# Varying a nanobody against ribosomal protein uL23

Our target is large ribosomal subunit protein uL23 from Chloroflexota.

Target sequence: MTAISLHDVLLRPVISEKSMAETERGNYTFAVRRDANKFEIKAAVEGAFKVTVLDVRVQSVKPKQKRRGRRTPGIVPGWRKAVVSIAPGQKIELFEAV

Starting nanobody, numbered sequentially along the chain: QVQLVESGGGLVQAGGSLRLSCAASGFTDNLDWMAWFRRAPGKEREFVAAIFPSSGKTFYTDSVKGRFTISRDHAKNTVSLQMNSLRPEDTAVYYCATRDKIEDKGYWGQGTRVTVSA

Computed backbone of the complex, before any changes:
């Protein structure tokens, strides 16, 4: 079985008003590879940010079609979202992962 | 596609003030947030401040709270960073950044240098 490299698991932080508000509760949101499981996501976050992960919740976000113009229709590809809870007293600065 | 141009950097004595500006042009209707980052010599880039255009909500790194203020101009495509009570550790190249949520793509400016002398 070929394991995914841990630094390839996390694609980007998800930065929105909602996700930023969740950081006050110790919850951090990332876009992750579709084939990543919770164990891989936990390991990737702990390795990248040197925090202790208590919980990982995952959700698939379906593709959407968005028009940008008549000749170039915008397609927002589907992706997998992970919400990661970390130990009290620890912090991840999501903007640093941008 | 978005282009960002920073301005307002320069040399200032400790305790002084500078105001940085970032002008965004291009297809700016779908920007999520606008933010300032900085890179000090020999250090990694770090987050400074962000503003969400739809609500005006702001976020700051702890070391600049109470000293720096991020704001938007009436044009909505210009973000400013008012930097008061400057310290030598604020010396860095300051970058404006944003993200287009439709393209799912980040954009960075070229940076503007701020030097704070003792």

Nothing here is measured: every structure and every effect on binding is a model's prediction.

## 1. F52Y

So here's the deal with the F52Y variant: it is predicted to bind far worse than the start, our first parent. Phe52, in the binder's CDR2, rests against the target's Ser16, Glu17 and Met20. With tyrosine, the model cannot place the binder reliably. We have added only a hydroxyl, so this site may lack room for it or a partner to satisfy it.

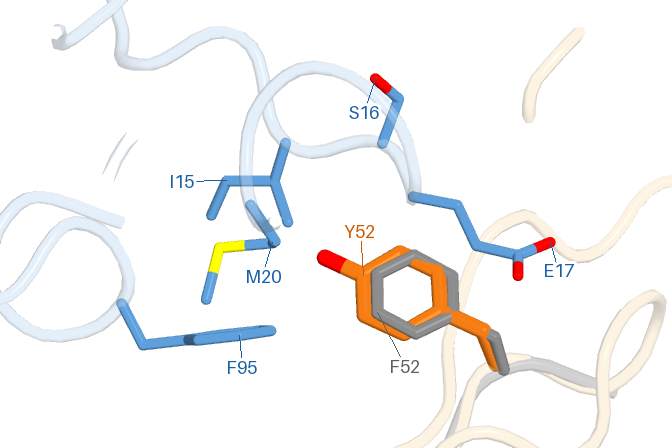
F52Y on the parent's pose, with the old side chain gray, the new one orange, and target residues including Ser16, Glu17 and Met20 blue. Here and below, any dashes link polar atoms that lie close in one sampled model; the discussion ignores those that don't recur across predictions.

## 2. D104G

The short version for D104G: likely worse binding. The parent's Asp104, in CDR3, lies against target Arg12 and forms a salt bridge with it. Glycine has no side chain to do either job, and no dependable pose emerges.

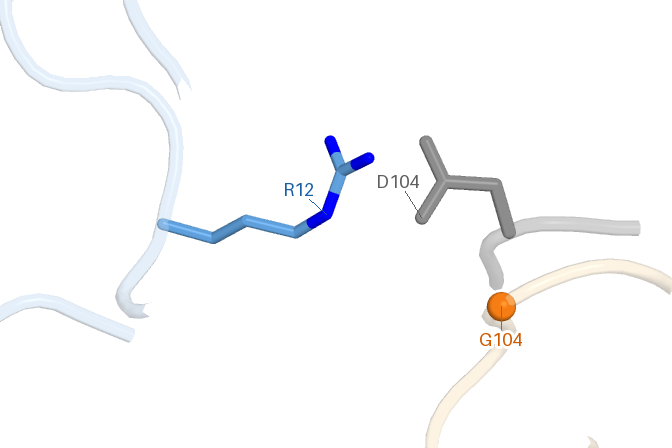
D104G beside target Arg12.

## 3. W33S

What W33S produces, in the prediction, is far weaker binding. The broad ring of Trp33, in CDR1, covers the target's Ile15, Phe95 and Val98. The variant's placement is uncertain, but a small, polar serine presumably leaves that hydrophobic patch poorly covered.

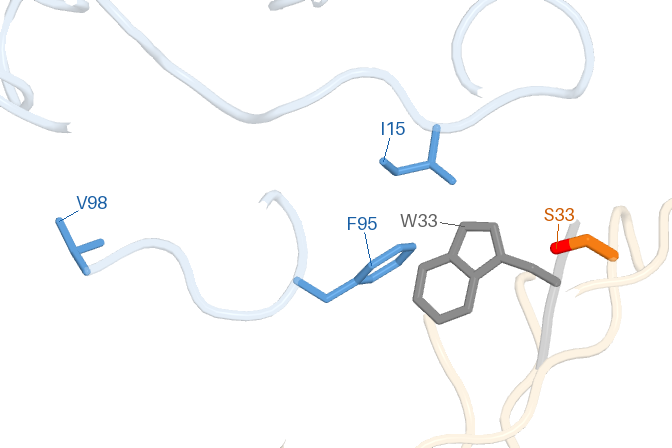
W33S with target Ile15, Phe95 and Val98.

## 4. D104A

The D104A variant's predicted binding underperforms the parent's. Again we give up the salt bridge to target Arg12, and again the pose is unresolved. Alanine is less flexible than glycine, so the lost side-chain contact looks a likelier explanation than a loosened loop.

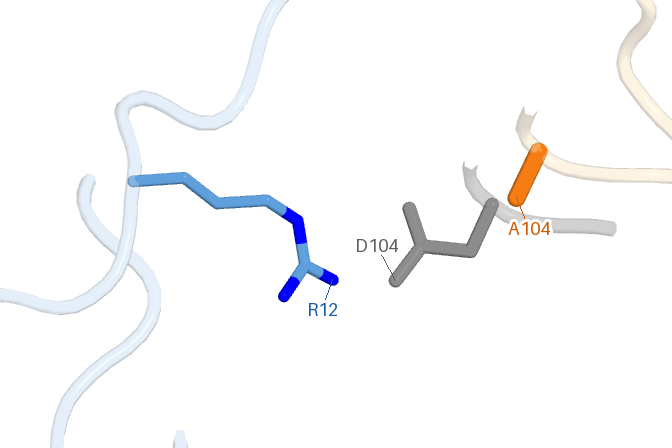
D104A beside target Arg12.

## 5. F59Y

For F59Y, the model expects binding to rise. Phe59, in CDR2, touches target Met20, while tyrosine reaches both Met20 and Phe95. Elsewhere, binder Trp108 picks up target Val98. Fuller coverage of the hydrophobic surface may be the benefit, and this variant becomes the parent.

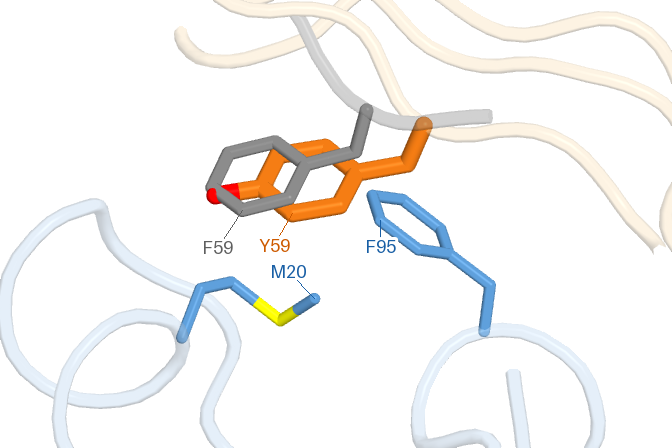
F59Y with target Met20 and Phe95.

## 6. E103Q

Here's the deal with E103Q: it is expected to bind about the same. Glu103, in CDR3, pairs with target Arg68 in the starting design, but in the current parent it only grazes target Arg71. Glutamine makes no lasting contact, so there seems little to lose. We keep the parent.

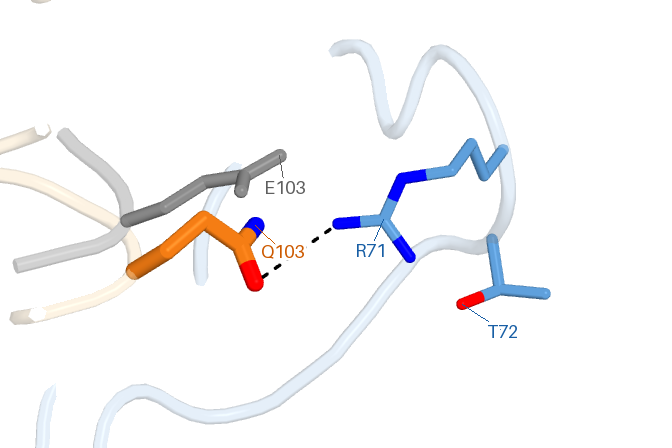
E103Q near target Arg71 and Thr72.

## 7. S55D

The short version for S55D: likely much worse binding. Ser55, in CDR2, hydrogen-bonds to target Glu17. Aspartate replaces that donor with a negative charge, which the glutamate would probably repel, and the model finds no convincing pose.

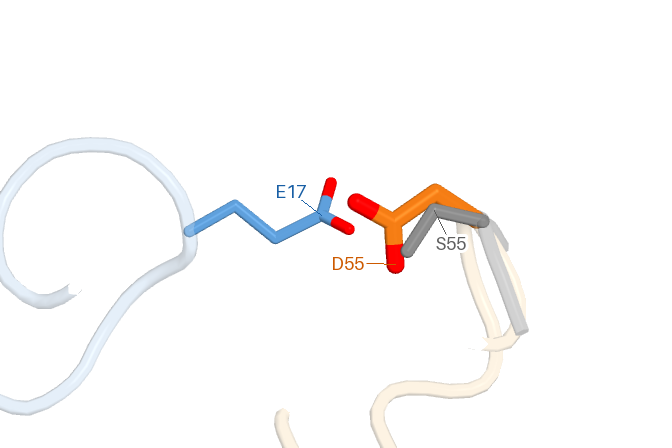
S55D laid onto the parent's pose beside target Glu17.

## 8. D104Y and G106F

What D104Y and G106F produce together is weaker predicted binding. Tyr104 trades the salt bridge for packing against target Arg12 and Val14. Phe106 reaches target Arg12 and Val98, where glycine had no stable contact.

Binder Arg99 also leaves the like charge of target Arg12 and hydrogen-bonds to the backbone of target Ile15, but binder Trp33 loses Val98. That loss may matter, though the contacts don't clearly explain the result, and we cannot blame either mutation from this step alone.

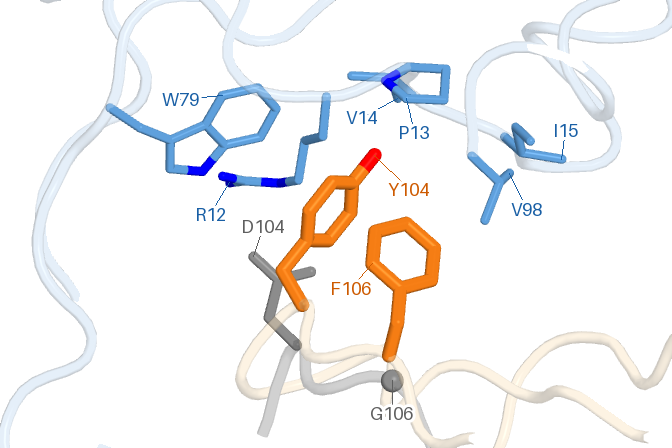
D104Y and G106F among target residues including Arg12, Val14 and Val98.

## 9. F27K and Y59L

With F27K and Y59L, modelled binding falls far short of the parent's. Phe27, in CDR1, lies against the target's Arg70 and Arg71, and binder Tyr59 against Met20 and Phe95. Lysine might repel the arginines, and leucine might cover less surface. With two mutations and no trustworthy pose, we cannot separate these ideas.

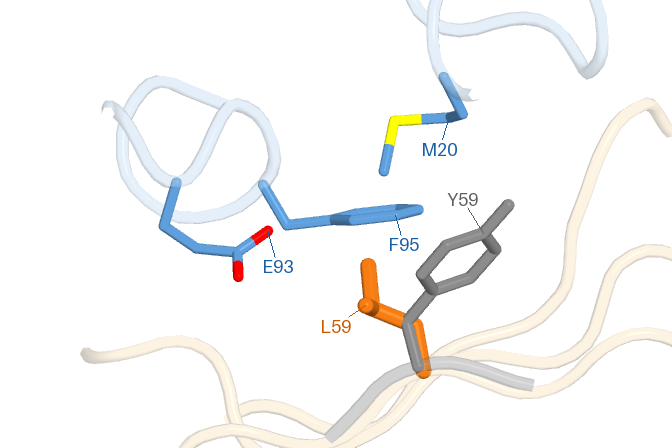
Y59L on the parent's pose, with target Met20, Glu93 and Phe95.

## 10. A50W and S55N

For A50W with S55N, the model expects binding to fall sharply. Little Ala50, in CDR2, already touches target Phe95, so tryptophan may not fit. Asparagine can donate a hydrogen bond, but perhaps not from the position serine offers target Glu17. The pose is unsettled, and either mutation could be responsible.

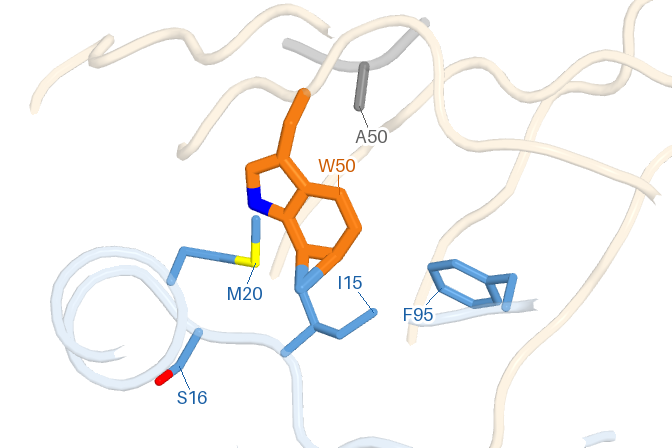
A50W with target Ile15, Ser16, Met20 and Phe95.

## 11. F27L and F52N

So here's the deal with F27L plus F52N: predicted binding is far worse. We remove two binder rings, one facing target Arg70 and Arg71, the other facing Ser16, Glu17 and Met20. Lost packing is a plausible cause, but there is no reliable complex to inspect.

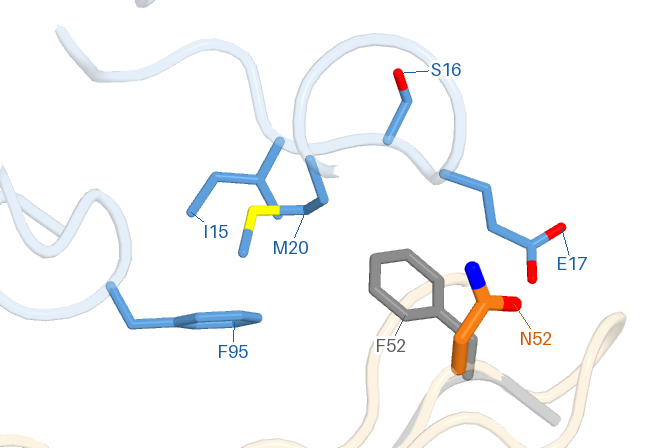
F52N on the parent's pose, near target Ser16, Glu17 and Met20.

## 12. S55Y

The short version for S55Y: likely a large loss of binding. Tyrosine keeps a hydroxyl but holds it much farther from the backbone, probably too far to reproduce serine's hydrogen bond to target Glu17. The model settles on no clear arrangement.

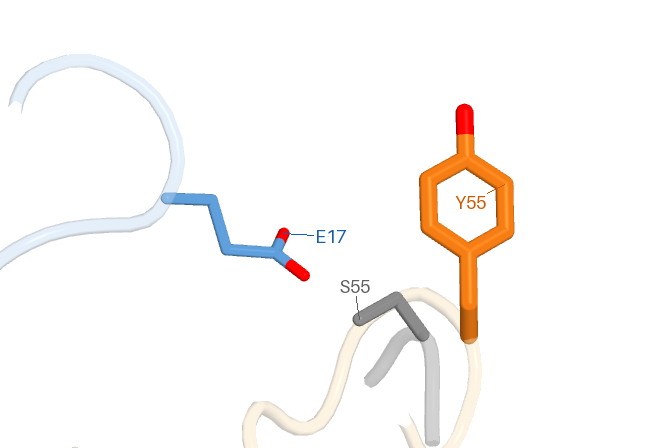
S55Y laid onto the parent's pose beside target Glu17.

## 13. S55I

What S55I produces is far weaker computed binding. Isoleucine's branched, nonpolar side chain cannot hydrogen-bond to target Glu17, and the pose is again uncertain. Taken with aspartate and tyrosine, this suggests that binder position 55 needs a small donor.

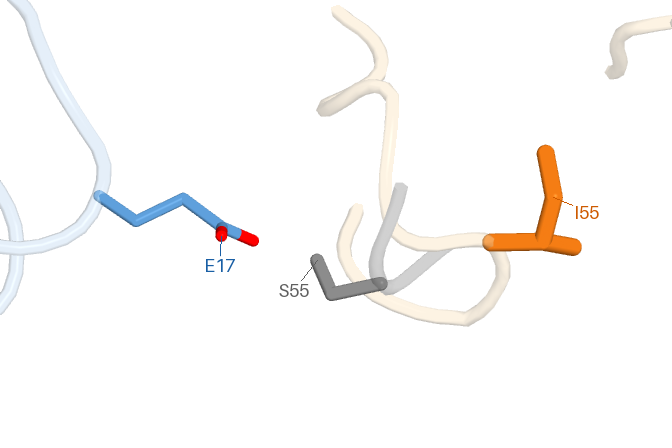
S55I on the parent's pose, with target Glu17.

## 14. F27Y and F52S

The variant with F27Y and F52S underperforms the parent by a wide margin in predicted binding. Tyrosine keeps a ring that could meet target Arg70 and Arg71, whereas serine removes the one facing Ser16, Glu17 and Met20. We might suspect F52S, given step 1, but it isn't tested alone and we have no firm pose.

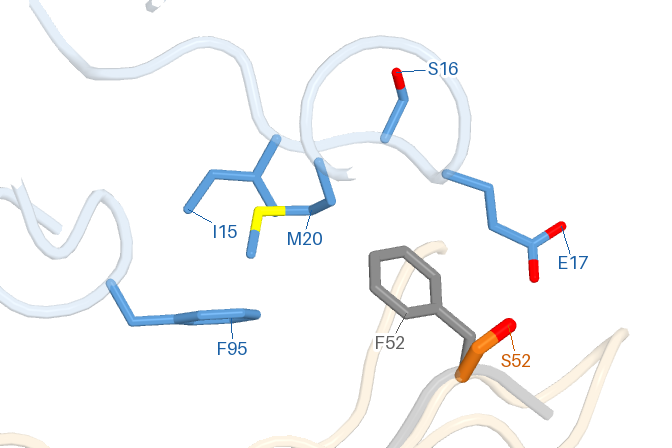
F52S on the parent's pose, near target Ser16, Glu17 and Met20.

## 15. P53L and K101E

For P53L with K101E, the model expects binding to rise. Position 53, in CDR2, has no consistent target contact before or after. In CDR3, Lys101 has none either, and Glu101 just brushes target Ile15. Binder Trp33 even loses target Val98, and binder Ser54 loses its hydrogen bond to Glu17.

So the contacts don't explain this gain; loop shape or overall charge might. We carry both mutations forward in the new parent.

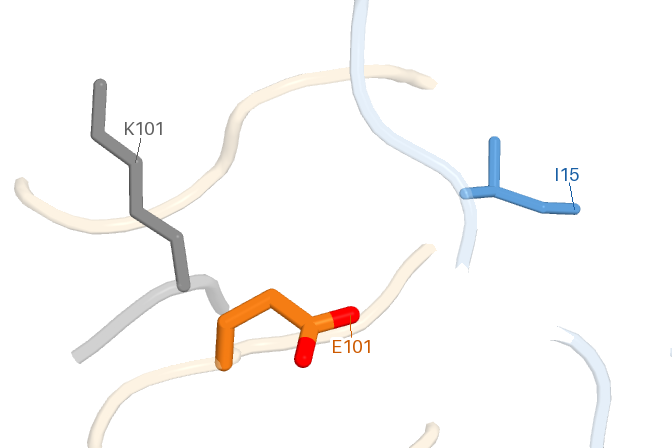
K101E near target Ile15.

## 16. D104Y

Here's the deal with D104Y on its own: it is predicted to bind better than the parent. Tyrosine packs against target Arg12 in place of the salt bridge. Binder Arg99 gives up its like-charge contact with Arg12 and hydrogen-bonds to the backbone of target Pro13. Binder Asp62 gains a salt bridge to target Lys91, and target Val98 regains binder Trp33 while losing binder Phe37.

Position 104 apparently needs a side chain that engages Arg12, charged or not. This also casts suspicion on G106F in step 8, although the parents differ. We keep D104Y.

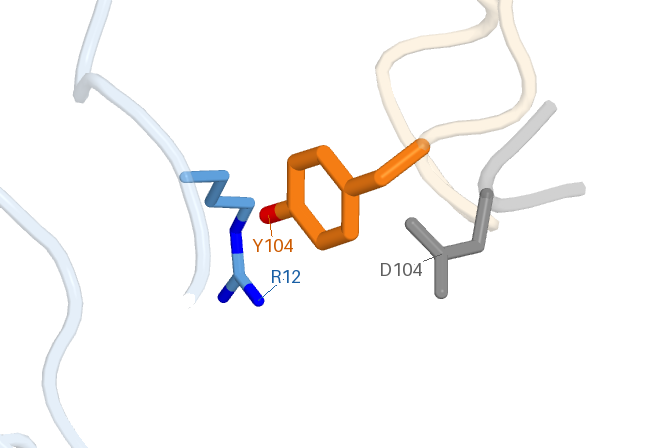
D104Y beside target Arg12, with the previous binder laid onto the new pose.

## What this target wants from a binder

Our best design carries P53L, F59Y, K101E and D104Y. It is predicted to bind far better than the start, with a confidently modelled interface.

Final sequence: QVQLVESGGGLVQAGGSLRLSCAASGFTDNLDWMAWFRRAPGKEREFVAAIFLSSGKTYYTDSVKGRFTISRDHAKNTVSLQMNSLRPEDTAVYYCATRDEIEYKGYWGQGTRVTVSA

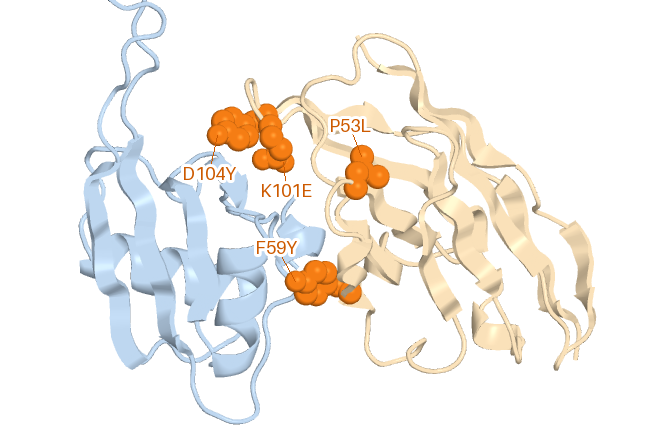
The final complex, with the target pale blue, the binder pale orange, and side chains that differ from the start as orange spheres.

The predictions favor aromatic cover for the target's Ile15, Met20, Phe95 and Val98. The binder supplies Trp33, Phe52 and Tyr59, along with Ala50 and the framework's Phe37 and Phe47, though those last two are never varied. The exact ring matters: tyrosine is preferred at 59, phenylalanine at 52.

Around that core, they favor a small hydrogen-bond donor, Ser55, for target Glu17, and a side chain at 104 that reaches target Arg12, with tyrosine ahead of aspartate in the final setting. Leu53 and Glu101 are supported only as a pair, while position 103 tolerates losing its charge.

They argue against shrinking Trp33, replacing Phe52, putting bulk or negative charge at 55, and cutting 104 down to glycine or alanine. Large rings at 50 and 106 also look risky, although we see them only alongside other mutations.